The target was a DUF1844 domain-containing protein from an unclassified Planctomycetota organism, possibly just one domain of it: MPQANFALFLSGLATEALIYLGEVENPLTKKKEKNLQRAKYSIDLLNIIEEKTKGNLSDQEKALLEQLLYDLRMRFVKASEK

The starting binder was an antibody Fv: VH: QVQLVQSGAEVKKPGSSVKVSCKASGGSFSDSTFSWVRQAPGQGLEWMGWILVKIGFTNYAQKFQGRVIITADESSNTAYMELNSLKSEDTAVYYCAKVDESVLLAFVGYGDEDNEIWGQGTMVTVSS VL: DIVLTQTPLSLPVSLGDQASISCRSSQSLVDGYGISNLHWYLQKPGQSPKLLIYKISNRASGVPDRFSGSGSGTDFTLKISRVEAEDLGVYFCSQKLGFAGVTFGAGTKLELK

The predicted pose of the binder on its target:
């Protein structure tokens, strides 16, 4: 296991969101399945982290978190379309 | 159709610096990652670090922390690796490798490695 | 810090032989979500490395089906069912853990007896 750090923490939440968006296989079922309720929850957790860390991130950490949220929001919208 | 062309061979003295360029043609430059890998003569591959081009996010191998700087210039579609305080053991071929991928997928490690391409390598010789 | 140990370091073969190369990691390569980034590269003499197998068992584009990758946890294997002259060179296993870093094994030289 690599040493725990903020970027690795973010990657876990981002991965969870991708799984529930149906973009990454669920490790338990080995299938790509959507669960938009859970995807939204993971994205909402990242939104909370952005707010709670305001003013306390390096420039690289801030840019990373902003880009992750942007990409996930766009994918959430796409996954929500009929 | 995507190609990576690296700058030419260099001979350097100990204590100096080198900056190797890696110019990409084709593909998306901003939606890509660049890695730098070196290979000492007769030896294996050693990863130095990489960059998420769109946001300039870098991560370096611990061995090179403080000596390596990886950058990207979107206006020229060129990635750079600068290695400072050169020693004779830094003599190696330096490779760049590029993957076209989004920041999100690259960061979580679910990117599309099948489109990975490598530059031709740049020999850097460090001798007195 | 992950160490990848390849065996053997040198593998002399005759054309047409089966070949098997092992890569052992010092830690499990599967993350908490089941994503594994164990890759295999071939470097032919005088050339840059080229991706051969990605994510344990997926052949890169243009790689013949005589190449197969397998494994889980800490133990991974590359197999070549019938070695051809174009397969000669040095094989590297590699592990990428998201953006955290990349590690290479020491390499296995596949060469004619």
């Amino acid at each position: 296991m690599p040493q725990a750090n903020f970027a690795l923490f973010l990657s876990g939440l981002a991965t969870e969101a991708l799984i529930y968006l149906g973009e990454v296989e669920n490790p338990l079922t080995k299938k790509k399945e959507k669960n938009l309720q859970r995807a939204k929850y993971s994205i909402d957790l990242l939104n909370i982290i952005e707010e709670k860390t305001k003013g306390n991130l390096s420039d690289q950490e801030k840019a990373l978190l902003e880009q992750l949220l942007y990409d996930l929001r766009m994918r959430f919208v796409k996954a929500s379309e009929k | 159709q995507v190609q990576l062309v690296q700058s030419g061979a260099e001979v350097k003295k100990p204590g100096s610096s080198v900056k190797v360029s890696c110019k990409a043609s084709g593909g998306s430059f901003s939606d890509s990652t660049f890695s730098w890998v070196r290979q000492a003569p007769g030896q294996g591959l050693e990863w130095m670090g990489w960059i998420l081009v769109k946001i300039g996010f870098t991560n370096y191998a611990q061995k090179f922390q403080g000596r390596v700087i990886i950058t990207a210039d979107e206006s020229s579609n060129t990635a750079y690796m600068e290695l400072n305080s050169l020693k004779s053991e830094d003599t190696a071929v330096y490779y760049c490798a590029k993957v076209d991928e989004s920041v999100l997928l690259a960061f979580v490690g679910y990117g599309d490695e099948d489109n990975e391409i490598w530059g031709q390598g740049t020999m850097v010789t460090v001798s007195s | 810090d992950i160490v990848l140990t390849q065996t053997p370091l040198s593998l002399p073969v005759s054309l047409g032989d089966q070949a098997s190369i092992s890569c052992r990691s010092s830690q499990s390569l599967v993350d908490g979500y089941g994503i594994s980034n164990l890759h295999w590269y071939l470097q032919k003499p005088g050339q840059s490395p080229k991706l051969l197998i990605y994510k344990i068992s997926n052949r890169a584009s243009g790689v013949p089906d005589r190449f197969s990758g397998s494994g889980s946890g800490t133990d991974f294997t590359l197999k070549i069912s019938r070695v051809e002259a174009e397969d000669l060179g040095v094989y590297f296993c590699s592990q990428k853990l998201g953006f955290a870093g990349v590690t290479f094994g020491a390499g296995t030289k596949l060469e004619l007896k």

The site was mostly helical, taking in target residues from A7 to Y20 and from Q60 to R75, plus the N-terminus and the loop from V24 to L28. Below, HC and LC mark the binder's heavy and light chains, each numbered sequentially, and residues without a chain label belong to the target.

At the start, CDR-H3 laid HC L104, HC F107 and HC V108 across a leucine-rich surface that included L18, L64 and L68. CDR-H2 met Q60 and its neighbours, while the light chain reached the N-terminus, G12, T15 and V24. The structures and binding effects all came from a prediction model, so they are plausible guesses rather than measurements. Each mutant was built on the best design so far, the parent, and replaced it only if it fared better.

## Mutant 1: LC Y33K

LC Y33, in CDR-L1, lay against G12 and T15. Changing it to lysine left predicted binding about the same. The lysine kept both contacts, although LC Q27 lost its hydrogen bond to the M1 backbone. Its aliphatic stem may have stood in for the ring.

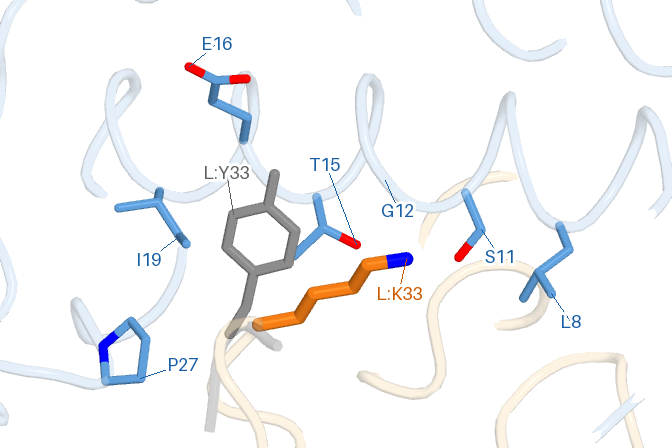
LC Y33K, with the old side chain gray, the new one orange and target residues, including G12 and T15, blue. Dashes in these pictures mark polar contacts in a single prediction; the description keeps to bonds found in a majority of the models.

## Mutant 2: LC D31Y + LC Y33F

In CDR-L1, LC D31 had no lasting contact, while LC Y33 touched G12 and T15. The pair was predicted to boost binding, and this mutant became the parent. LC Y31 reached P27, and LC F33 shifted to M1 and L8. Shedding a charge and a hydroxyl plausibly suited these nonpolar partners, but neither change was tested alone.

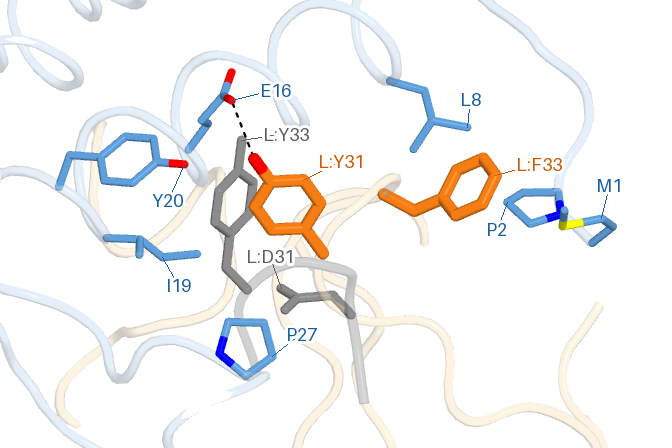
LC D31Y + LC Y33F near M1, L8 and P27, with the old binder laid onto the new pose.

## Mutant 3: HC F57Y + HC V108H

HC F57 in CDR-H2 contacted A7, Q60 and L64, and HC V108 in CDR-H3 rested on A14 and L18. These changes were predicted to diminish binding sharply. HC Y57 lost A7, and the HC G56 backbone hydrogen bond to Q60 disappeared. HC H108 added contacts with S11 and T15, including a hydrogen bond to the S11 backbone. Burying polar groups on a greasy surface may have cost more than that bond returned, though either change could have been responsible.

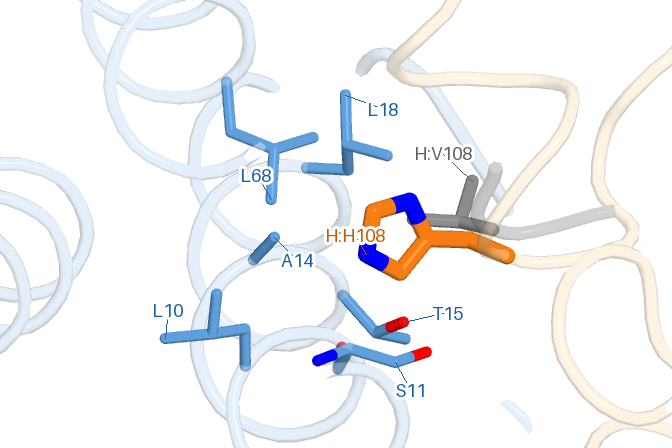
HC V108H among S11, A14, T15 and L18.

## Mutant 4: HC K54P + LC F99Y

HC K54 in CDR-H2 only grazed Q67, while LC F99 in CDR-L3 covered A7, L8 and S11. Predicted binding was essentially unchanged. The proline made no lasting contact, and the tyrosine kept A7 and L8 but lost S11. The lysine had probably contributed little, and the new ring preserved most of the old packing.

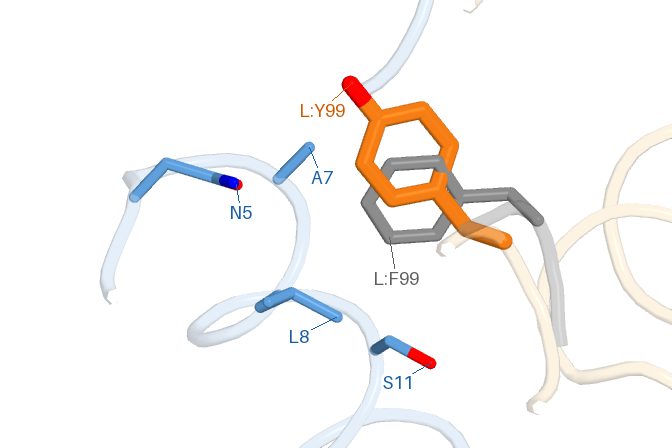
LC F99Y beside N5, A7, L8 and S11.

## Mutant 5: HC F107Y + HC V108L

In CDR-H3, HC F107 sat among A7, L10, S11, L64 and L68, with HC V108 on A14 and L18. Enlarging both was predicted to diminish binding. HC Y107 hydrogen-bonded to the A7 backbone but lost L10, and HC L108 added S11. Elsewhere, HC G56 lost its bond to Q60 and LC I35 left V24. The extra bulk may have disturbed how the Fv was seated.

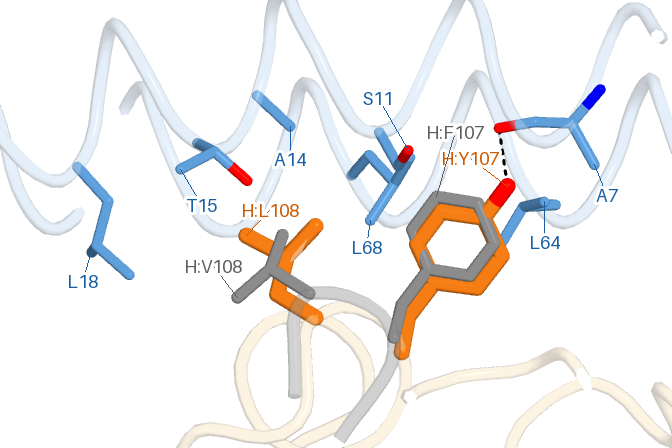
HC F107Y + HC V108L with A7, S11, A14, L18, L64 and L68.

## Mutant 6: LC F99Y

Here LC F99, against A7, L8 and S11, became tyrosine on its own. No real shift in binding was predicted. The tyrosine hydrogen-bonded to N5 and gave up S11. A new hydrogen bond often only replaces one to water, which could explain the even trade.

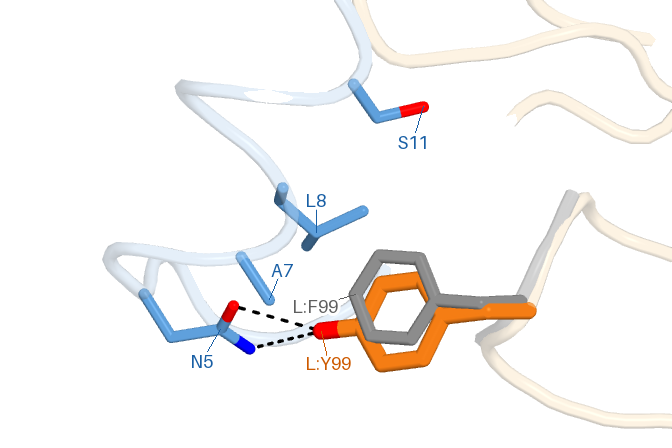
LC F99Y with N5, A7, L8 and S11.

## Mutant 7: LC G34I

LC G34 in CDR-L1 brushed S11, G12 and T15. With isoleucine there, predicted binding held level. The new side chain met L8 and G12, but contacts shuffled elsewhere: HC Y110 gained T15, for example, while HC V108 lost L18 and LC I35 lost V24. Gains and losses apparently cancelled.

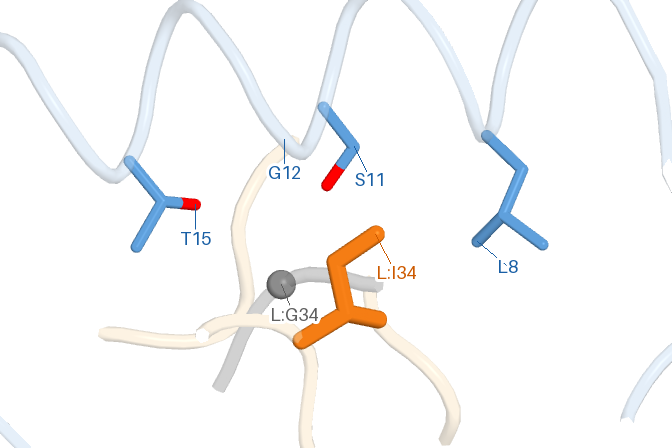
LC G34I facing L8, S11, G12 and T15.

## Mutant 8: HC Y110T

HC Y110 in CDR-H3 leaned on V24 and hydrogen-bonded to K32. Threonine made little difference to predicted binding. It still reached V24 but not K32, suggesting that neither the ring nor this peripheral hydrogen bond was essential.

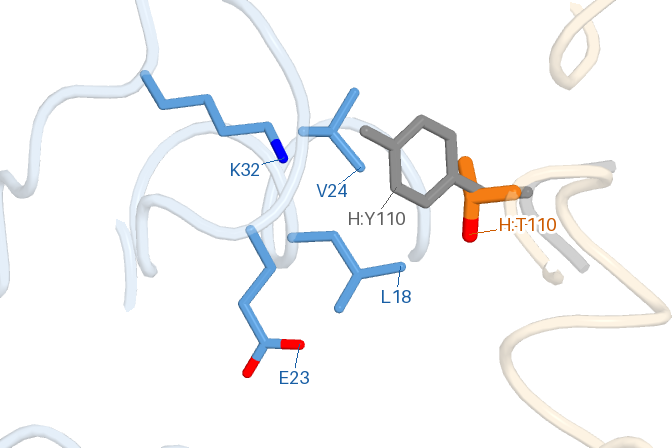
HC Y110T near L18, E23, V24 and K32.

## Mutant 9: LC F99Y + LC G101P

In CDR-L3, LC F99 touched A7, L8 and S11, whereas LC G101 had no consistent partner. The combination was predicted to diminish binding. LC Y99 retained only A7, and the proline gained nothing. Since LC F99Y alone had been neutral, the proline was the likely cause, by itself or with the tyrosine. It may have blocked a backbone shape that glycine allowed.

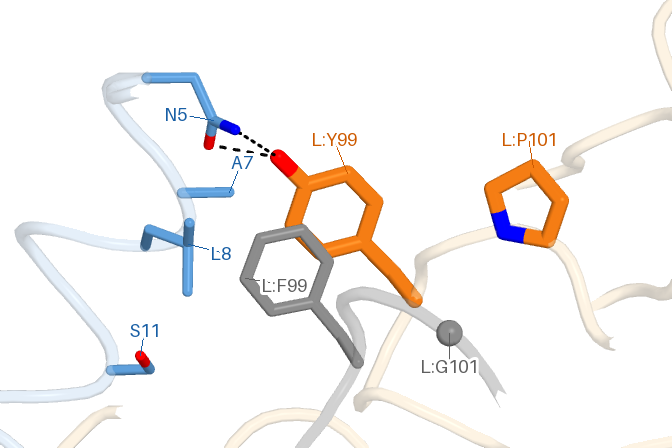
LC F99Y + LC G101P near N5, A7, L8 and S11.

## Mutant 10: HC G56T + LC Y31D

HC G56 in CDR-H2 hydrogen-bonded to Q60 through its backbone, and LC Y31, here returned to aspartate, touched P27. Binding was predicted to stay about where it was. HC T56 only skimmed Q60 and LC D31 lost contact, while LC F33 left M1 and gained T15, I19 and V24. That repacking may have compensated, and it hinted that LC Y31 was dispensable, although it stayed in the parent.

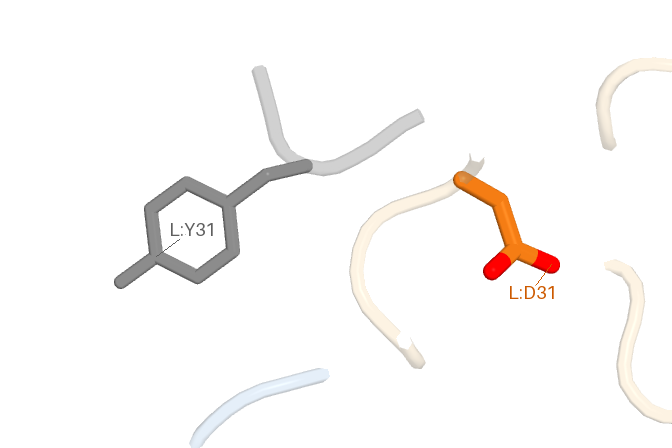
LC Y31D, with the old binder laid onto the new pose and no target residue close enough to draw.

## Mutant 11: HC S102G + LC F99I

HC S102 in CDR-H3 made glancing contact with R75, and LC F99 lay over A7, L8 and S11. Diminished binding was predicted for this pair. The glycine had no stable contact, the isoleucine held only A7, and hydrogen bonds from HC G56 to Q60 and LC Q27 to M1 vanished. A looser CDR-H3 or a poor fit of the branched isoleucine could each have explained it.

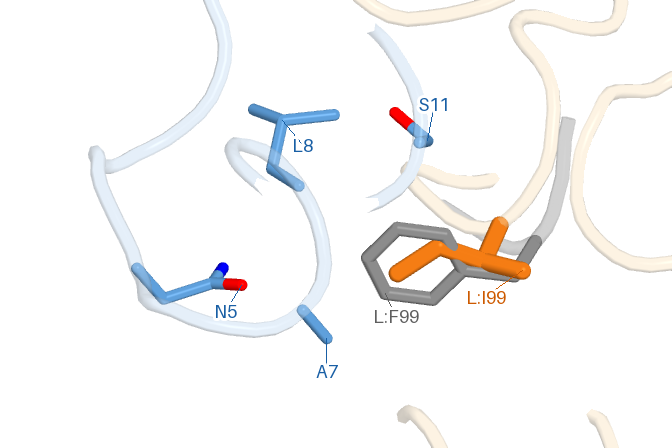
LC F99I beside N5, A7, L8 and S11.

## Mutant 12: LC G34N

LC G34, at the fringe of S11, G12 and T15, became asparagine. The predicted effect on binding was negligible. Yet LC N34 hydrogen-bonded to S11 and to the backbones of L8 and G12. The cost of desolvating the amide may have offset these, along with losses elsewhere, including HC G56 to Q60 and HC V108 to L18.

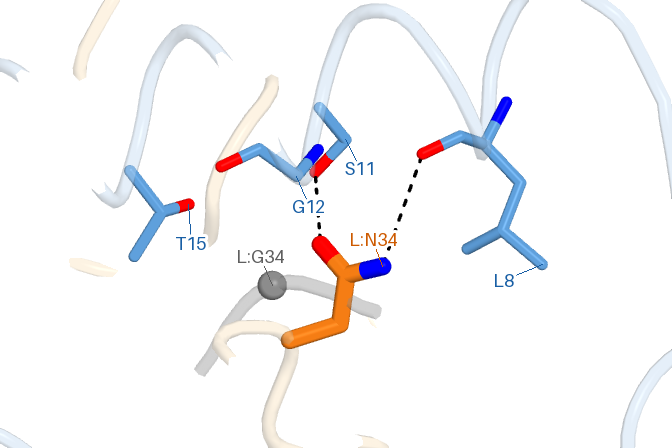
LC G34N facing L8, S11, G12 and T15.

## Mutant 13: HC F107L + LC F99P

HC F107 contacted A7, L10, S11, L64 and L68, and LC F99 shared A7 and S11 while also touching L8. Replacing both rings was predicted to boost binding, and both changes were carried forward. HC L107 kept the same partners and added a backbone hydrogen bond to S11. LC P99 held A7 and L8, and its backbone bonded to N5. Smaller side chains may have let both loops settle closer, though the credit could not be divided.

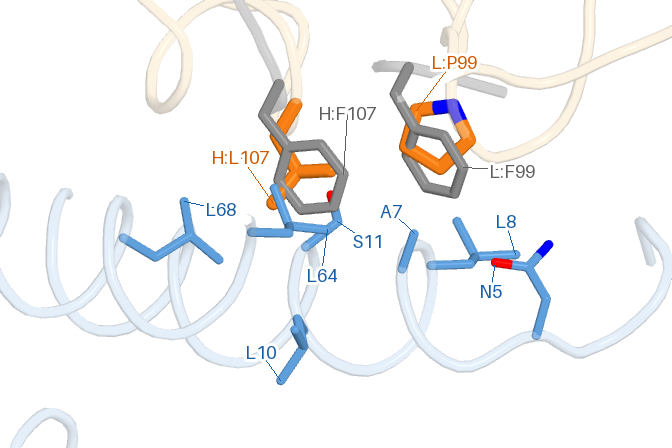
HC F107L + LC F99P with N5, A7, L8, S11, L64 and L68.

## Mutant 14: HC L107V

HC L107 touched A7, L10, S11, L64 and L68, with a backbone hydrogen bond to S11. Trimming it to valine was predicted to boost binding, giving a new parent. HC V107 contacted only S11 and L68 and lacked the hydrogen bond, so the contacts did not explain the gain. A compact, beta-branched residue may simply have suited the loop's shape.

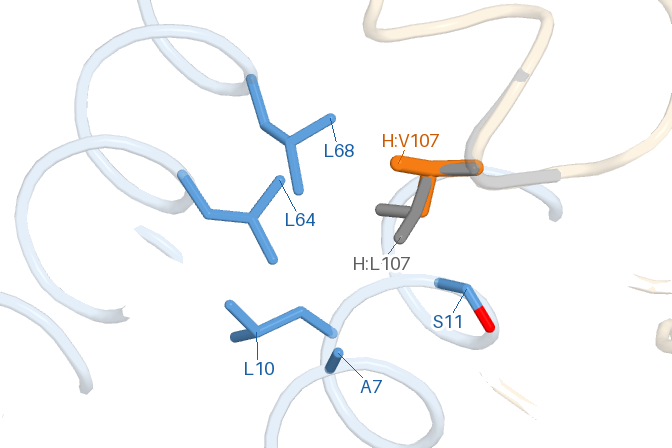
HC L107V among A7, L10, S11, L64 and L68.

## Mutant 15: LC F33L

In this parent, LC F33 lay against E16, I19, Y20 and N26. Leucine was predicted to bind about equally well, so phenylalanine stayed. LC L33 kept E16 and I19 and exchanged the others for P27 and L28. As with the earlier lysine, an aromatic ring seemed optional here.

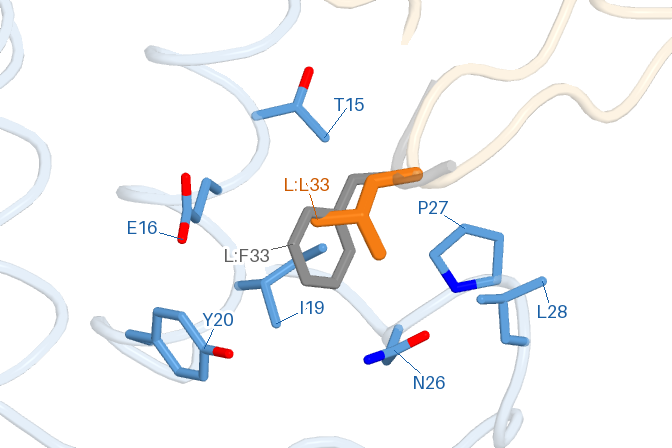
LC F33L near E16, I19, Y20, N26, P27 and L28.

## Mutant 16: HC S102W + LC A100W

HC S102 just reached R75, and LC A100 in CDR-L3 nestled against P2 and L8. The two tryptophans were predicted to diminish binding greatly. HC W102 met D71, and LC W100 touched N5, A7 and L8 but not P2. Despite new hydrogen bonds elsewhere, HC L104 lost R75, LC Q27 lost its packing against M1, and LC Y31 lost P2. One or both large rings probably crowded their neighbours out of place.

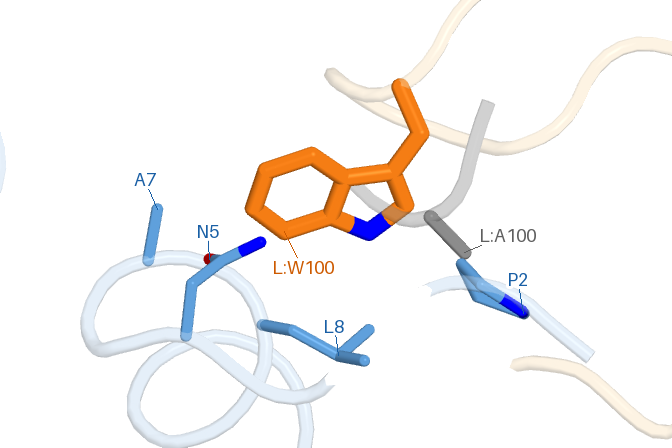
LC A100W beside P2, N5, A7 and L8.

## The resulting design

Mutant 14 was the best overall, carrying LC D31Y + LC Y33F + LC F99P + HC F107V. It had a confidently modelled interface and was predicted to bind far better than the start: VH: QVQLVQSGAEVKKPGSSVKVSCKASGGSFSDSTFSWVRQAPGQGLEWMGWILVKIGFTNYAQKFQGRVIITADESSNTAYMELNSLKSEDTAVYYCAKVDESVLLAVVGYGDEDNEIWGQGTMVTVSS VL: DIVLTQTPLSLPVSLGDQASISCRSSQSLVYGFGISNLHWYLQKPGQSPKLLIYKISNRASGVPDRFSGSGSGTDFTLKISRVEAEDLGVYFCSQKLGPAGVTFGAGTKLELK

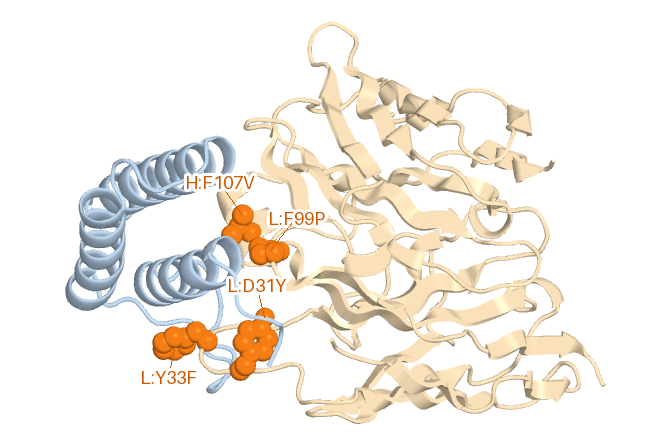
The whole final complex, with the target pale blue, the binder pale orange and side chains that differ from the start as orange spheres.

The predictions favored an aliphatic CDR-H3 at the centre: HC L104 against L18, L68 and L72, a compact valine at HC 107 over S11 and L68, and HC V108 on A14, T15 and L18. Beside it, hydrophobic HC I55 and HC F57 covered L64, while HC G56 and HC T58 hydrogen-bonded to Q60. HC I55, HC T58 and HC L104 were never varied, so their roles rested on contacts alone.

On the light chain, the favored design placed small LC P99 and LC A100 against the stretch from P2 to L8 and kept LC G101. LC Y31 and LC F33 offered nonpolar surface to P2 and I19, though CDR-L1 tolerated several alternatives.

The predictions argued against larger or more polar residues at HC 107 and HC 108, tryptophans at HC 102 and LC 100, proline at LC 101, and HC S102G + LC F99I, with the caveat that all were tested in pairs. Extra side-chain hydrogen bonds brought no predicted gain by themselves, and a comfortable fit seemed to matter more than added contact.